Engineer: The target is a DUF5666 domain-containing protein from an Armatimonadota bacterium, possibly just one domain of it, and the binder is a 66-residue minibinder.

Target: MLRKWLWLGVLAVATSAFAQTYTVQGSAGWGTAVNENGKPGFFRYEVKKIINNDTQKVALQGFFHFTAVNREERTEATVSLVKLTAYGQRITENEKVAEFKGLAVLSVVSPRGGKRVRGEVTVVVKDNRAPNVQEGAPDEILVRFVAGDSTKPFVFKGKVVRGDIVIFERHFPR

Starting binder: MTLEELVEIGEAFWRVAFVPMMRLDYEAPKGSPEAERIRRAIEELMDRFDAWYNPLFEELEERELQ

Predicted complex (target, then binder):
């Protein structure tokens, strides 16, 4: 079930541009995903691409926060989007998938101290609300962060066990 | 304030408030009244945070395009 505040964000964009027509493509969600090793990752984001259909001007907006927790290693890795640089989605009868990219920061906290590094994040999300998707199929999230001269890329791939991911397209005004 | 500074503020709230509550929600007994209370509290906190954070974030993004 979609969260009310997610829809309020989309509606606010619609009311600001009555003189022109717009297409808004976006994705939003919050929840907990679990990777193949049983480790949790927590996420919250709302990202969108706003297309002025009359001028073809494109605006990218949003935020993204993700934290992976490894209890055994006592580490916490947080990826935060600074600037959205790309957004795309595919909505078909069989799938809803979105991919977005941007400048981001990775912050790692461990018993050995903290570390903060800039880089680029790529996020791929899958929404299980496609018409032909099997009932009960989990939403999915992939987070990949790469710093410039990083010793190791950060990757988390998991299935959502609590919460929701929504991928949407809206047309304004209509 | 810069967009990067606002991201740092958002990251701090995420790490200090949201993540601990989401860990409690994840670890709570399935279907318990405790789990339901935690989940509602997370939703309320997120709604309040978004009400000021999202418009400010959009304003700073627009400023950087100029």
């Amino acid at each position: 079930m979609l969260r009310k505040w997610l829809w309020l964000g989309v509606l606010a964009v619609a009311t600001s541009a009555f003189a022109q027509t717009y297409t808004v493509q976006g994705s939003a969600g919050w929840g907990t995903a679990v990777n193949e090793n049983g480790k949790p990752g927590f996420f919250r984001y709302e990202v969108k691409k706003i297309i002025n259909n009359d001028t073809q001007k494109v605006a990218l907006q949003g935020f993204f926060h993700f934290t992976a927790v490894n209890r055994e290693e006592r580490t916490e890795a947080t990826v935060s989007l600074v600037k959205l640089t790309a957004y795309g989605q595919r909505i078909t009868e069989n799938e809803k998938v979105a991919e977005f990219k941007g400048l981001a920061v990775l912050s790692v906290v461990s018993p050995r101290g903290g570390k903060r590094v800039r880089g680029e994040v790529t996020v791929v999300v899958k929404d299980n609300r496609a018409p032909n998707v099997q009932e009960g199929a989990p939403d999915e999230i992939l987070v990949r962060f790469v710093a410039g001269d990083s010793t190791k890329p950060f990757v988390f791939k998991g299935k959502v066990v609590r919460g929701d991911i929504v991928i949407f397209e809206r047309h304004f005004p209509r | 304030m810069t967009l990067e500074e606002l991201v740092e503020i958002g990251e701090a709230f995420w790490r200090v408030a949201f993540v601990p509550m989401m860990r409690l929600d994840y670890e709570a007994p399935k279907g318990s009244p405790e789990a339901e209370r935690i989940r509602r509290a997370i939703e309320e906190l997120m709604d309040r945070f978004d009400a000021w954070y999202n418009p400010l974030f959009e304003e700073l993004e627009e400023r950087e395009l100029q």

What is the site like?

Analyst: It is a face of beta strands, with aromatic residues such as W30, F42 and F63 among arginines such as R44, R116 and R162. The binder lays two helices across it. All structures and binding outcomes here are computed, not measured.

Engineer: The first step changes the binder from E to D at position 8, in the first helix. What happens?

Analyst: Predicted affinity is about the same. The shorter acid still forms a salt bridge with the target's R116, so either length seems to serve. E8 stays.

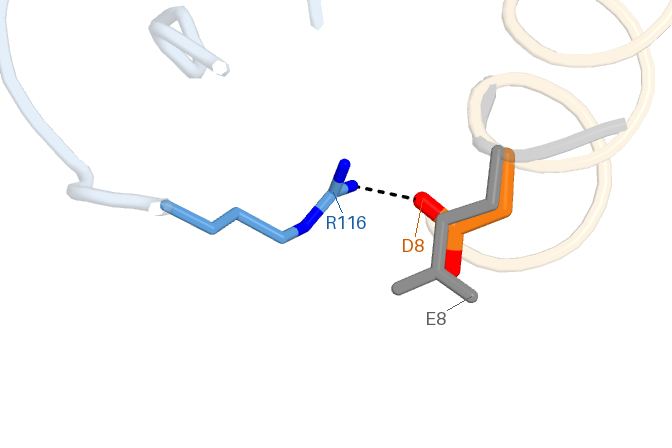
E to D at position 8 beside target R116, with the old side chain gray, the new one orange and target residues blue. Each close-up shows one of several predicted models, with close polar atoms joined by dashes; some don't hold up in repeat predictions, and the text doesn't count them.

Engineer: What about E to G at position 43, in the second helix?

Analyst: That is inferior by the score. Glutamate pairs with the target's R3 and rests against its W30, while glycine only grazes W30. Binder E4, V7 and E11 also lose contacts, perhaps because glycine loosens the helix and disturbs the wider fit.

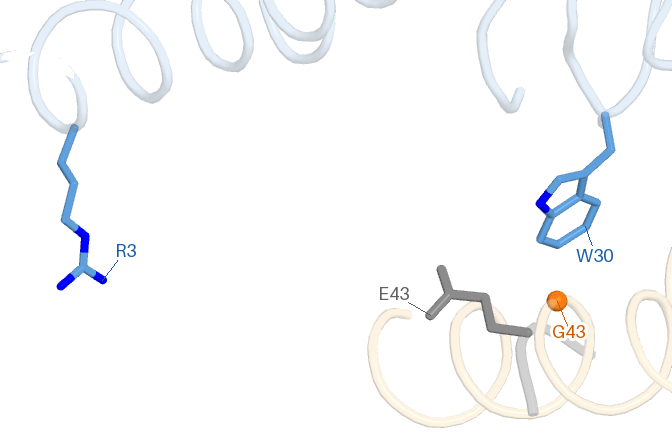
E to G at position 43, with target R3 and W30.

Engineer: And I to S at position 42, next door?

Analyst: Predicted affinity barely moves. Isoleucine lies against the target's W30, whereas the small, polar serine has no lasting partner. A few contacts elsewhere go too, yet the design tolerates it. With no gain, I42 remains.

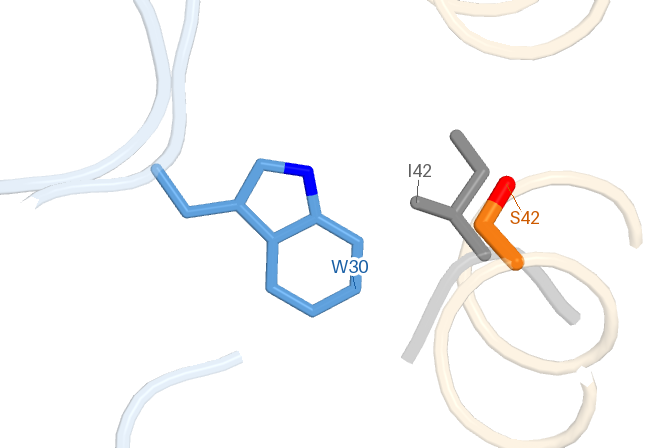
I to S at position 42, with target W30.

Engineer: How does Y to Q at position 26, late in the first helix, fare?

Analyst: Predicted affinity decreases. Tyrosine covers a largely nonpolar patch of target T32, V34, P40, F42 and V161. Glutamine reaches only T32, and the binder shifts, trading contacts early in the first helix for others. A flexible amide probably replaces a flat ring poorly here.

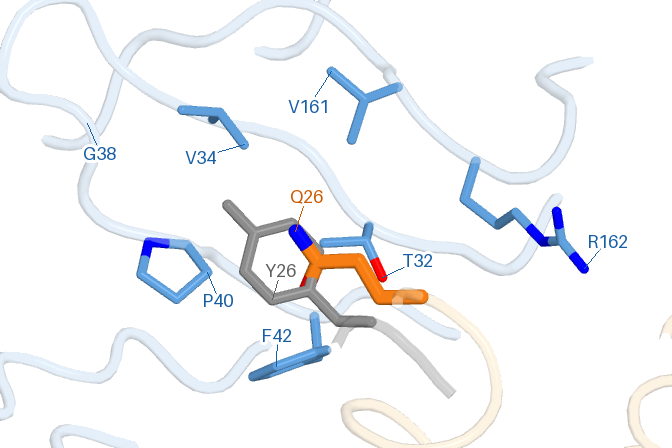
Y to Q at position 26, with target residues including T32, P40 and F42.

Engineer: Then Y to R at position 26?

Analyst: It is far inferior by the score. No reliable binding arrangement emerges, so arginine's contacts are unknown. A positive charge may be unwelcome on that patch, with the target's R162 nearby.

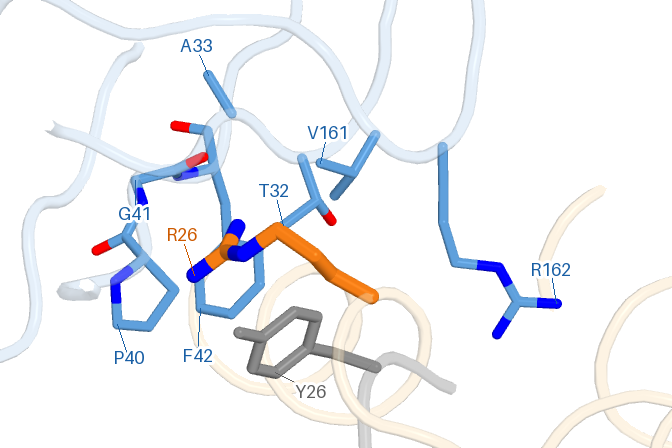
Y to R at position 26, laid onto the earlier pose, with target residues including F42 and R162.

Engineer: And Y to G at position 26?

Analyst: Predicted affinity decreases sharply, and again the binder's placement is uncertain. Glycine offers nothing to cover the surface that tyrosine occupies, and it may also weaken the helix.

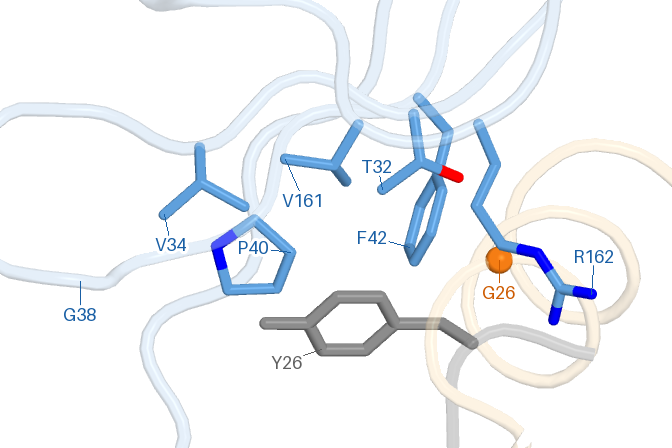
Y to G at position 26, laid onto the earlier pose, with target residues including T32, P40 and F42.

Engineer: What does E to D at position 43 do?

Analyst: The two designs are about level by the score. Like glycine, aspartate loses the salt bridge to target R3 and most of the contact with W30. Those interactions therefore look dispensable, and glycine's penalty more likely comes from backbone flexibility. E43 is retained.

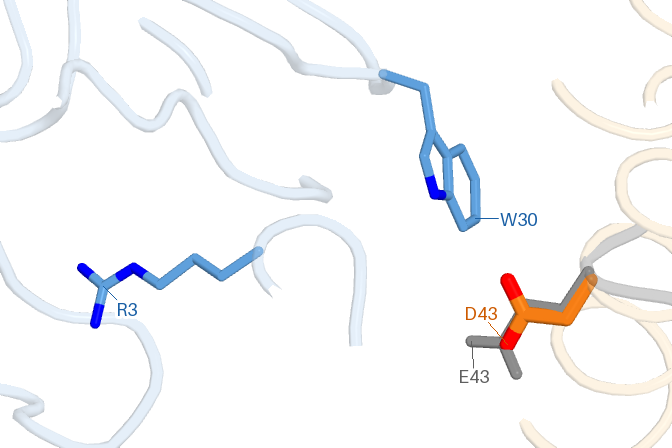
E to D at position 43, with target R3 and W30.

Engineer: Next is E to S at position 11, in the first helix.

Analyst: Predicted affinity is essentially unchanged. Glutamate touches target T78 and S80, hydrogen bonds to S107 and pairs with R116. Serine instead hydrogen bonds to S80, which may be enough on this polar surface. The starting binder is still the best design so far.

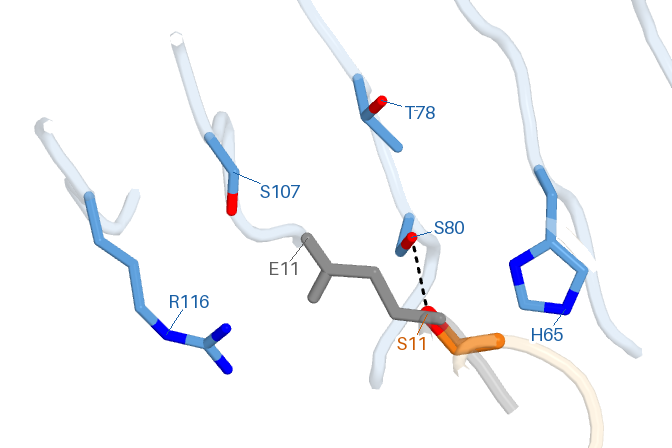
E to S at position 11, with target residues including S80, S107 and R116.

Engineer: How about Y to H at position 26?

Analyst: Predicted affinity increases, making this the best design so far. Histidine keeps a ring against target P40 and F42 but gives up tyrosine's other partners. Elsewhere, binder R39 settles against target R162 and binder N54 hydrogen bonds to target R44, while V7 and W14 of the binder lose contacts. Given glutamine, arginine and glycine, I infer that a ring matters here, though the contacts don't clearly show why the smaller one is favored.

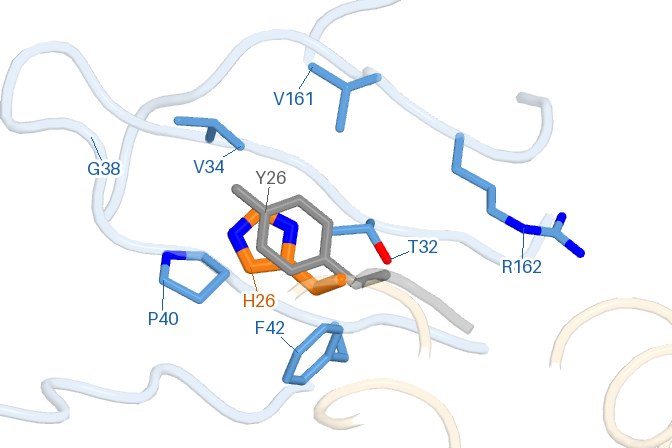
Y to H at position 26, with target residues including T32, P40 and F42.

Engineer: With H26 carried forward, what about A to L at position 28, in the loop between the helices?

Analyst: The variant is inferior by the score. Alanine has no persistent target contact, and leucine makes only a backbone hydrogen bond to target R162. The newly gained contacts of binder R39 and N54 disappear. The extra bulk may disturb the loop without finding a nonpolar partner.

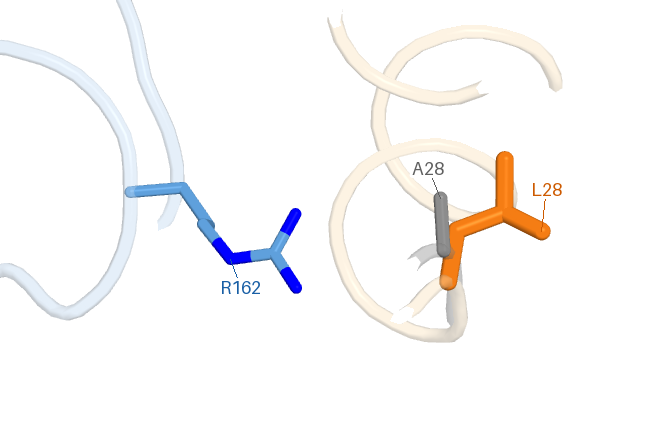
A to L at position 28, with the old binder laid onto the new pose and target R162 drawn.

Engineer: And F to W at position 57, in the second helix?

Analyst: Predicted affinity holds steady. Both rings lie against target G62 and F63, so the larger one finds no new partner. Gains and losses elsewhere appear to cancel, and F57 stays.

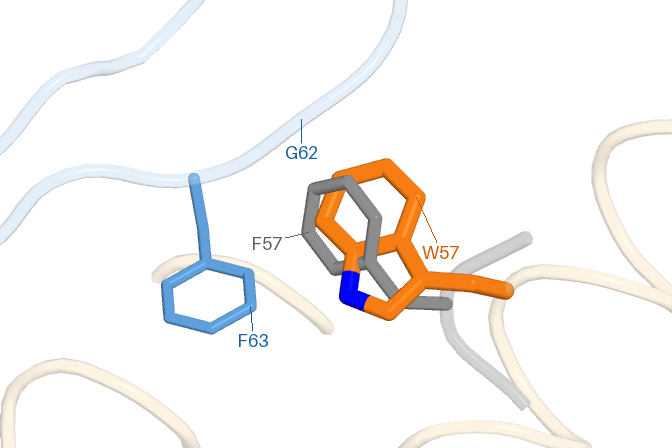
F to W at position 57, with target G62 and F63.

Engineer: What comes of D to Y at position 25, near the end of the first helix?

Analyst: It is superior by the score and becomes the best design so far. Aspartate forms a salt bridge with target R162. Tyrosine instead lies against both R162 and W30, a setting that suits an aromatic ring. The binder shifts, its residues 25, 26 and 28 all make backbone hydrogen bonds with R162, and its R39 no longer sits near that like charge. Together these plausibly outweigh the lost salt bridge.

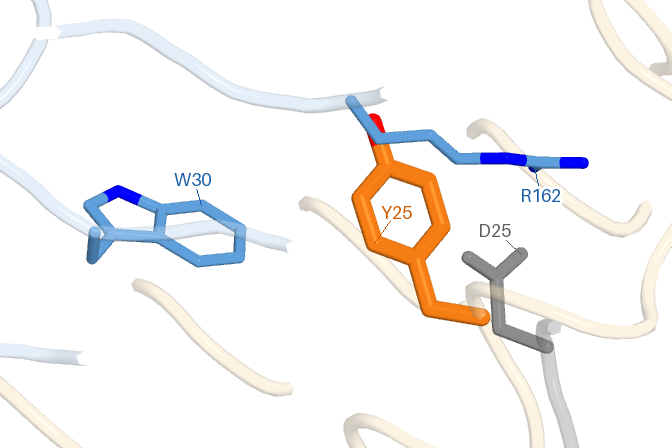
D to Y at position 25, with target W30 and R162.

Engineer: Now carrying Y25 and H26, what about R to K at position 15, in the first helix?

Analyst: There is no real difference by the score. Both residues touch target T78. Lysine adds a hydrogen bond to S107 but brings its charge near the target's R116, and the effects may offset each other. R15 stays.

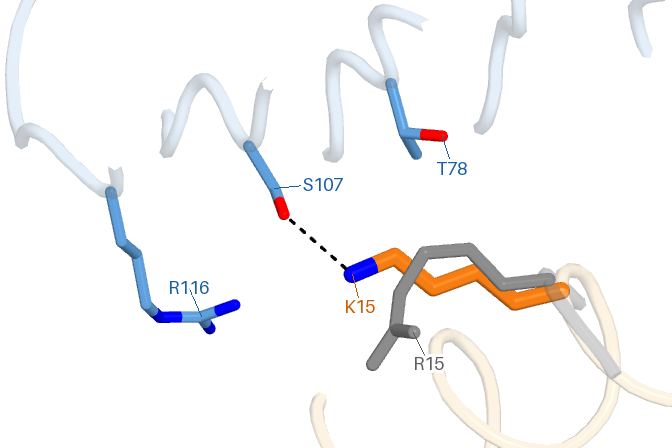
R to K at position 15, with target T78, S107 and R116.

Engineer: And E to D at position 8, on this background?

Analyst: Predicted affinity is again about the same. Here glutamate only brushes target R116, and aspartate has no regular contact, so there seems little to lose. The substitution is not kept.

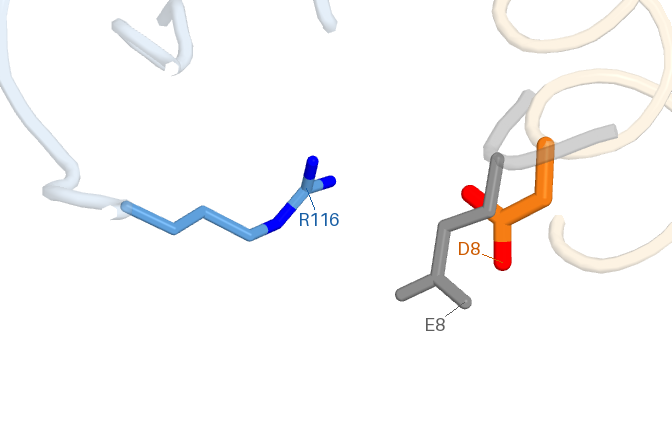
E to D at position 8 in the design with Y25 and H26, with target R116.

Engineer: How does R to Y at position 23, in the first helix, turn out?

Analyst: Predicted affinity decreases greatly. Arginine rests on target F42 and V69 and forms a salt bridge with E76. Tyrosine adds contacts with P40 and R71 but loses the charge pair. The binder shifts, and its W14 comes away from target F42 and F43. The local gain probably costs a better fit along the helix.

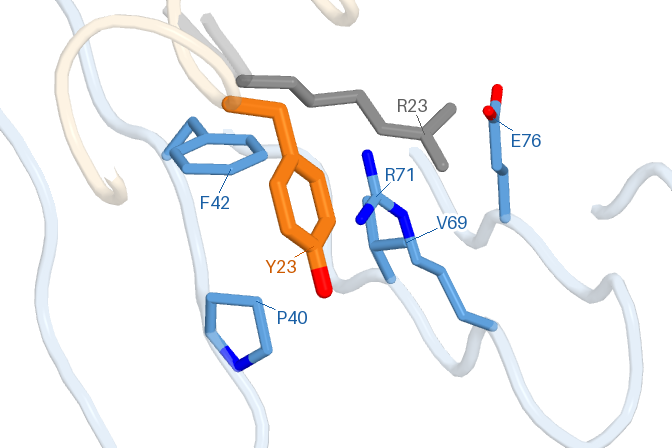
R to Y at position 23, with target P40, F42, V69, R71 and E76.

Engineer: What about M to L at position 46, in the second helix?

Analyst: That is far inferior by the score. Both side chains touch target W30 and R44, so the contacts don't explain it. Possibly flexible, unbranched methionine fits a space that branched leucine cannot.

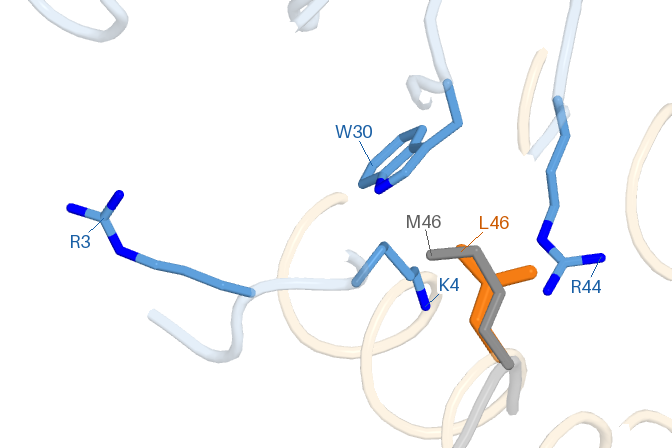
M to L at position 46, with target residues including W30 and R44.

Engineer: And F to L at position 57?

Analyst: Predicted affinity increases, and the substitution is kept. In the design with Y25 and H26, phenylalanine no longer holds a target contact, while leucine meets target F63. Binder E4 and E11 gain contacts near target V82, T78 and S80, though binder M22 and H26 lose some. Since tryptophan brings no gain on the earlier background, fit seems to matter more than bulk.

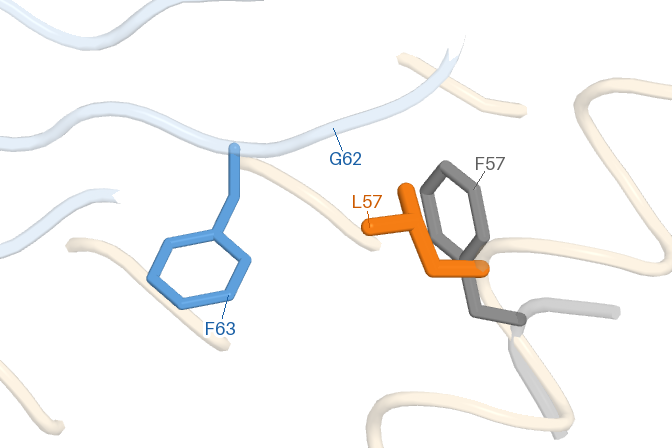
F to L at position 57, with target G62 and F63.

Engineer: Which design is best overall?

Analyst: The one combining Y to H at position 26, D to Y at position 25 and F to L at position 57. It is far superior to the start by the score, and its interface is predicted with confidence.

Final binder: MTLEELVEIGEAFWRVAFVPMMRLYHEAPKGSPEAERIRRAIEELMDRFDAWYNPLLEELEERELQ

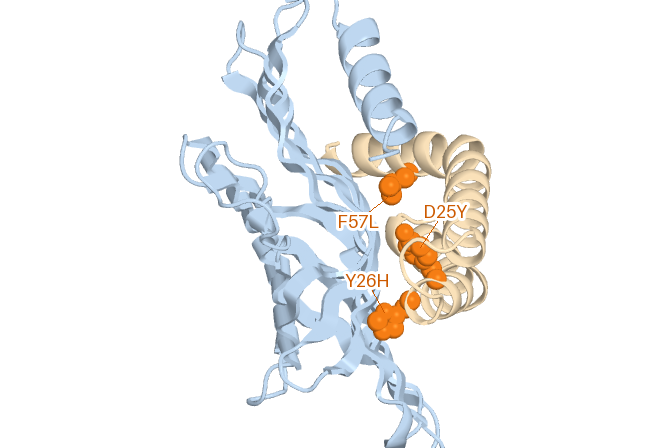
The final complex, with the target pale blue, the binder pale orange and the changed side chains as orange spheres.

Engineer: So what does this target want from a binder?

Analyst: The predictions favor rings at the end of the first helix: tyrosine at 25 against target W30 and R162, and histidine at 26 against T32 and F42, with the neighboring backbone hydrogen bonding to R162. They also favor methionine at 46, against target W30 and R44, and leucine at 57, against F63.

Binder W14, V19 and M22 form a nonpolar surface around target F42, and binder E4 and D50 pair with target R118 and R44, but these positions are never varied, so their importance is inferred from contacts alone. Positions 8, 11, 15 and 42 tolerate the smaller side chains tried, as does 43 with aspartate.

The predictions argue against glutamine, arginine or glycine at 26, glycine at 43, leucine at 28 or 46, and tyrosine in place of arginine at 23. They favor side chains that preserve the fit of both helices over ones that merely add local contacts.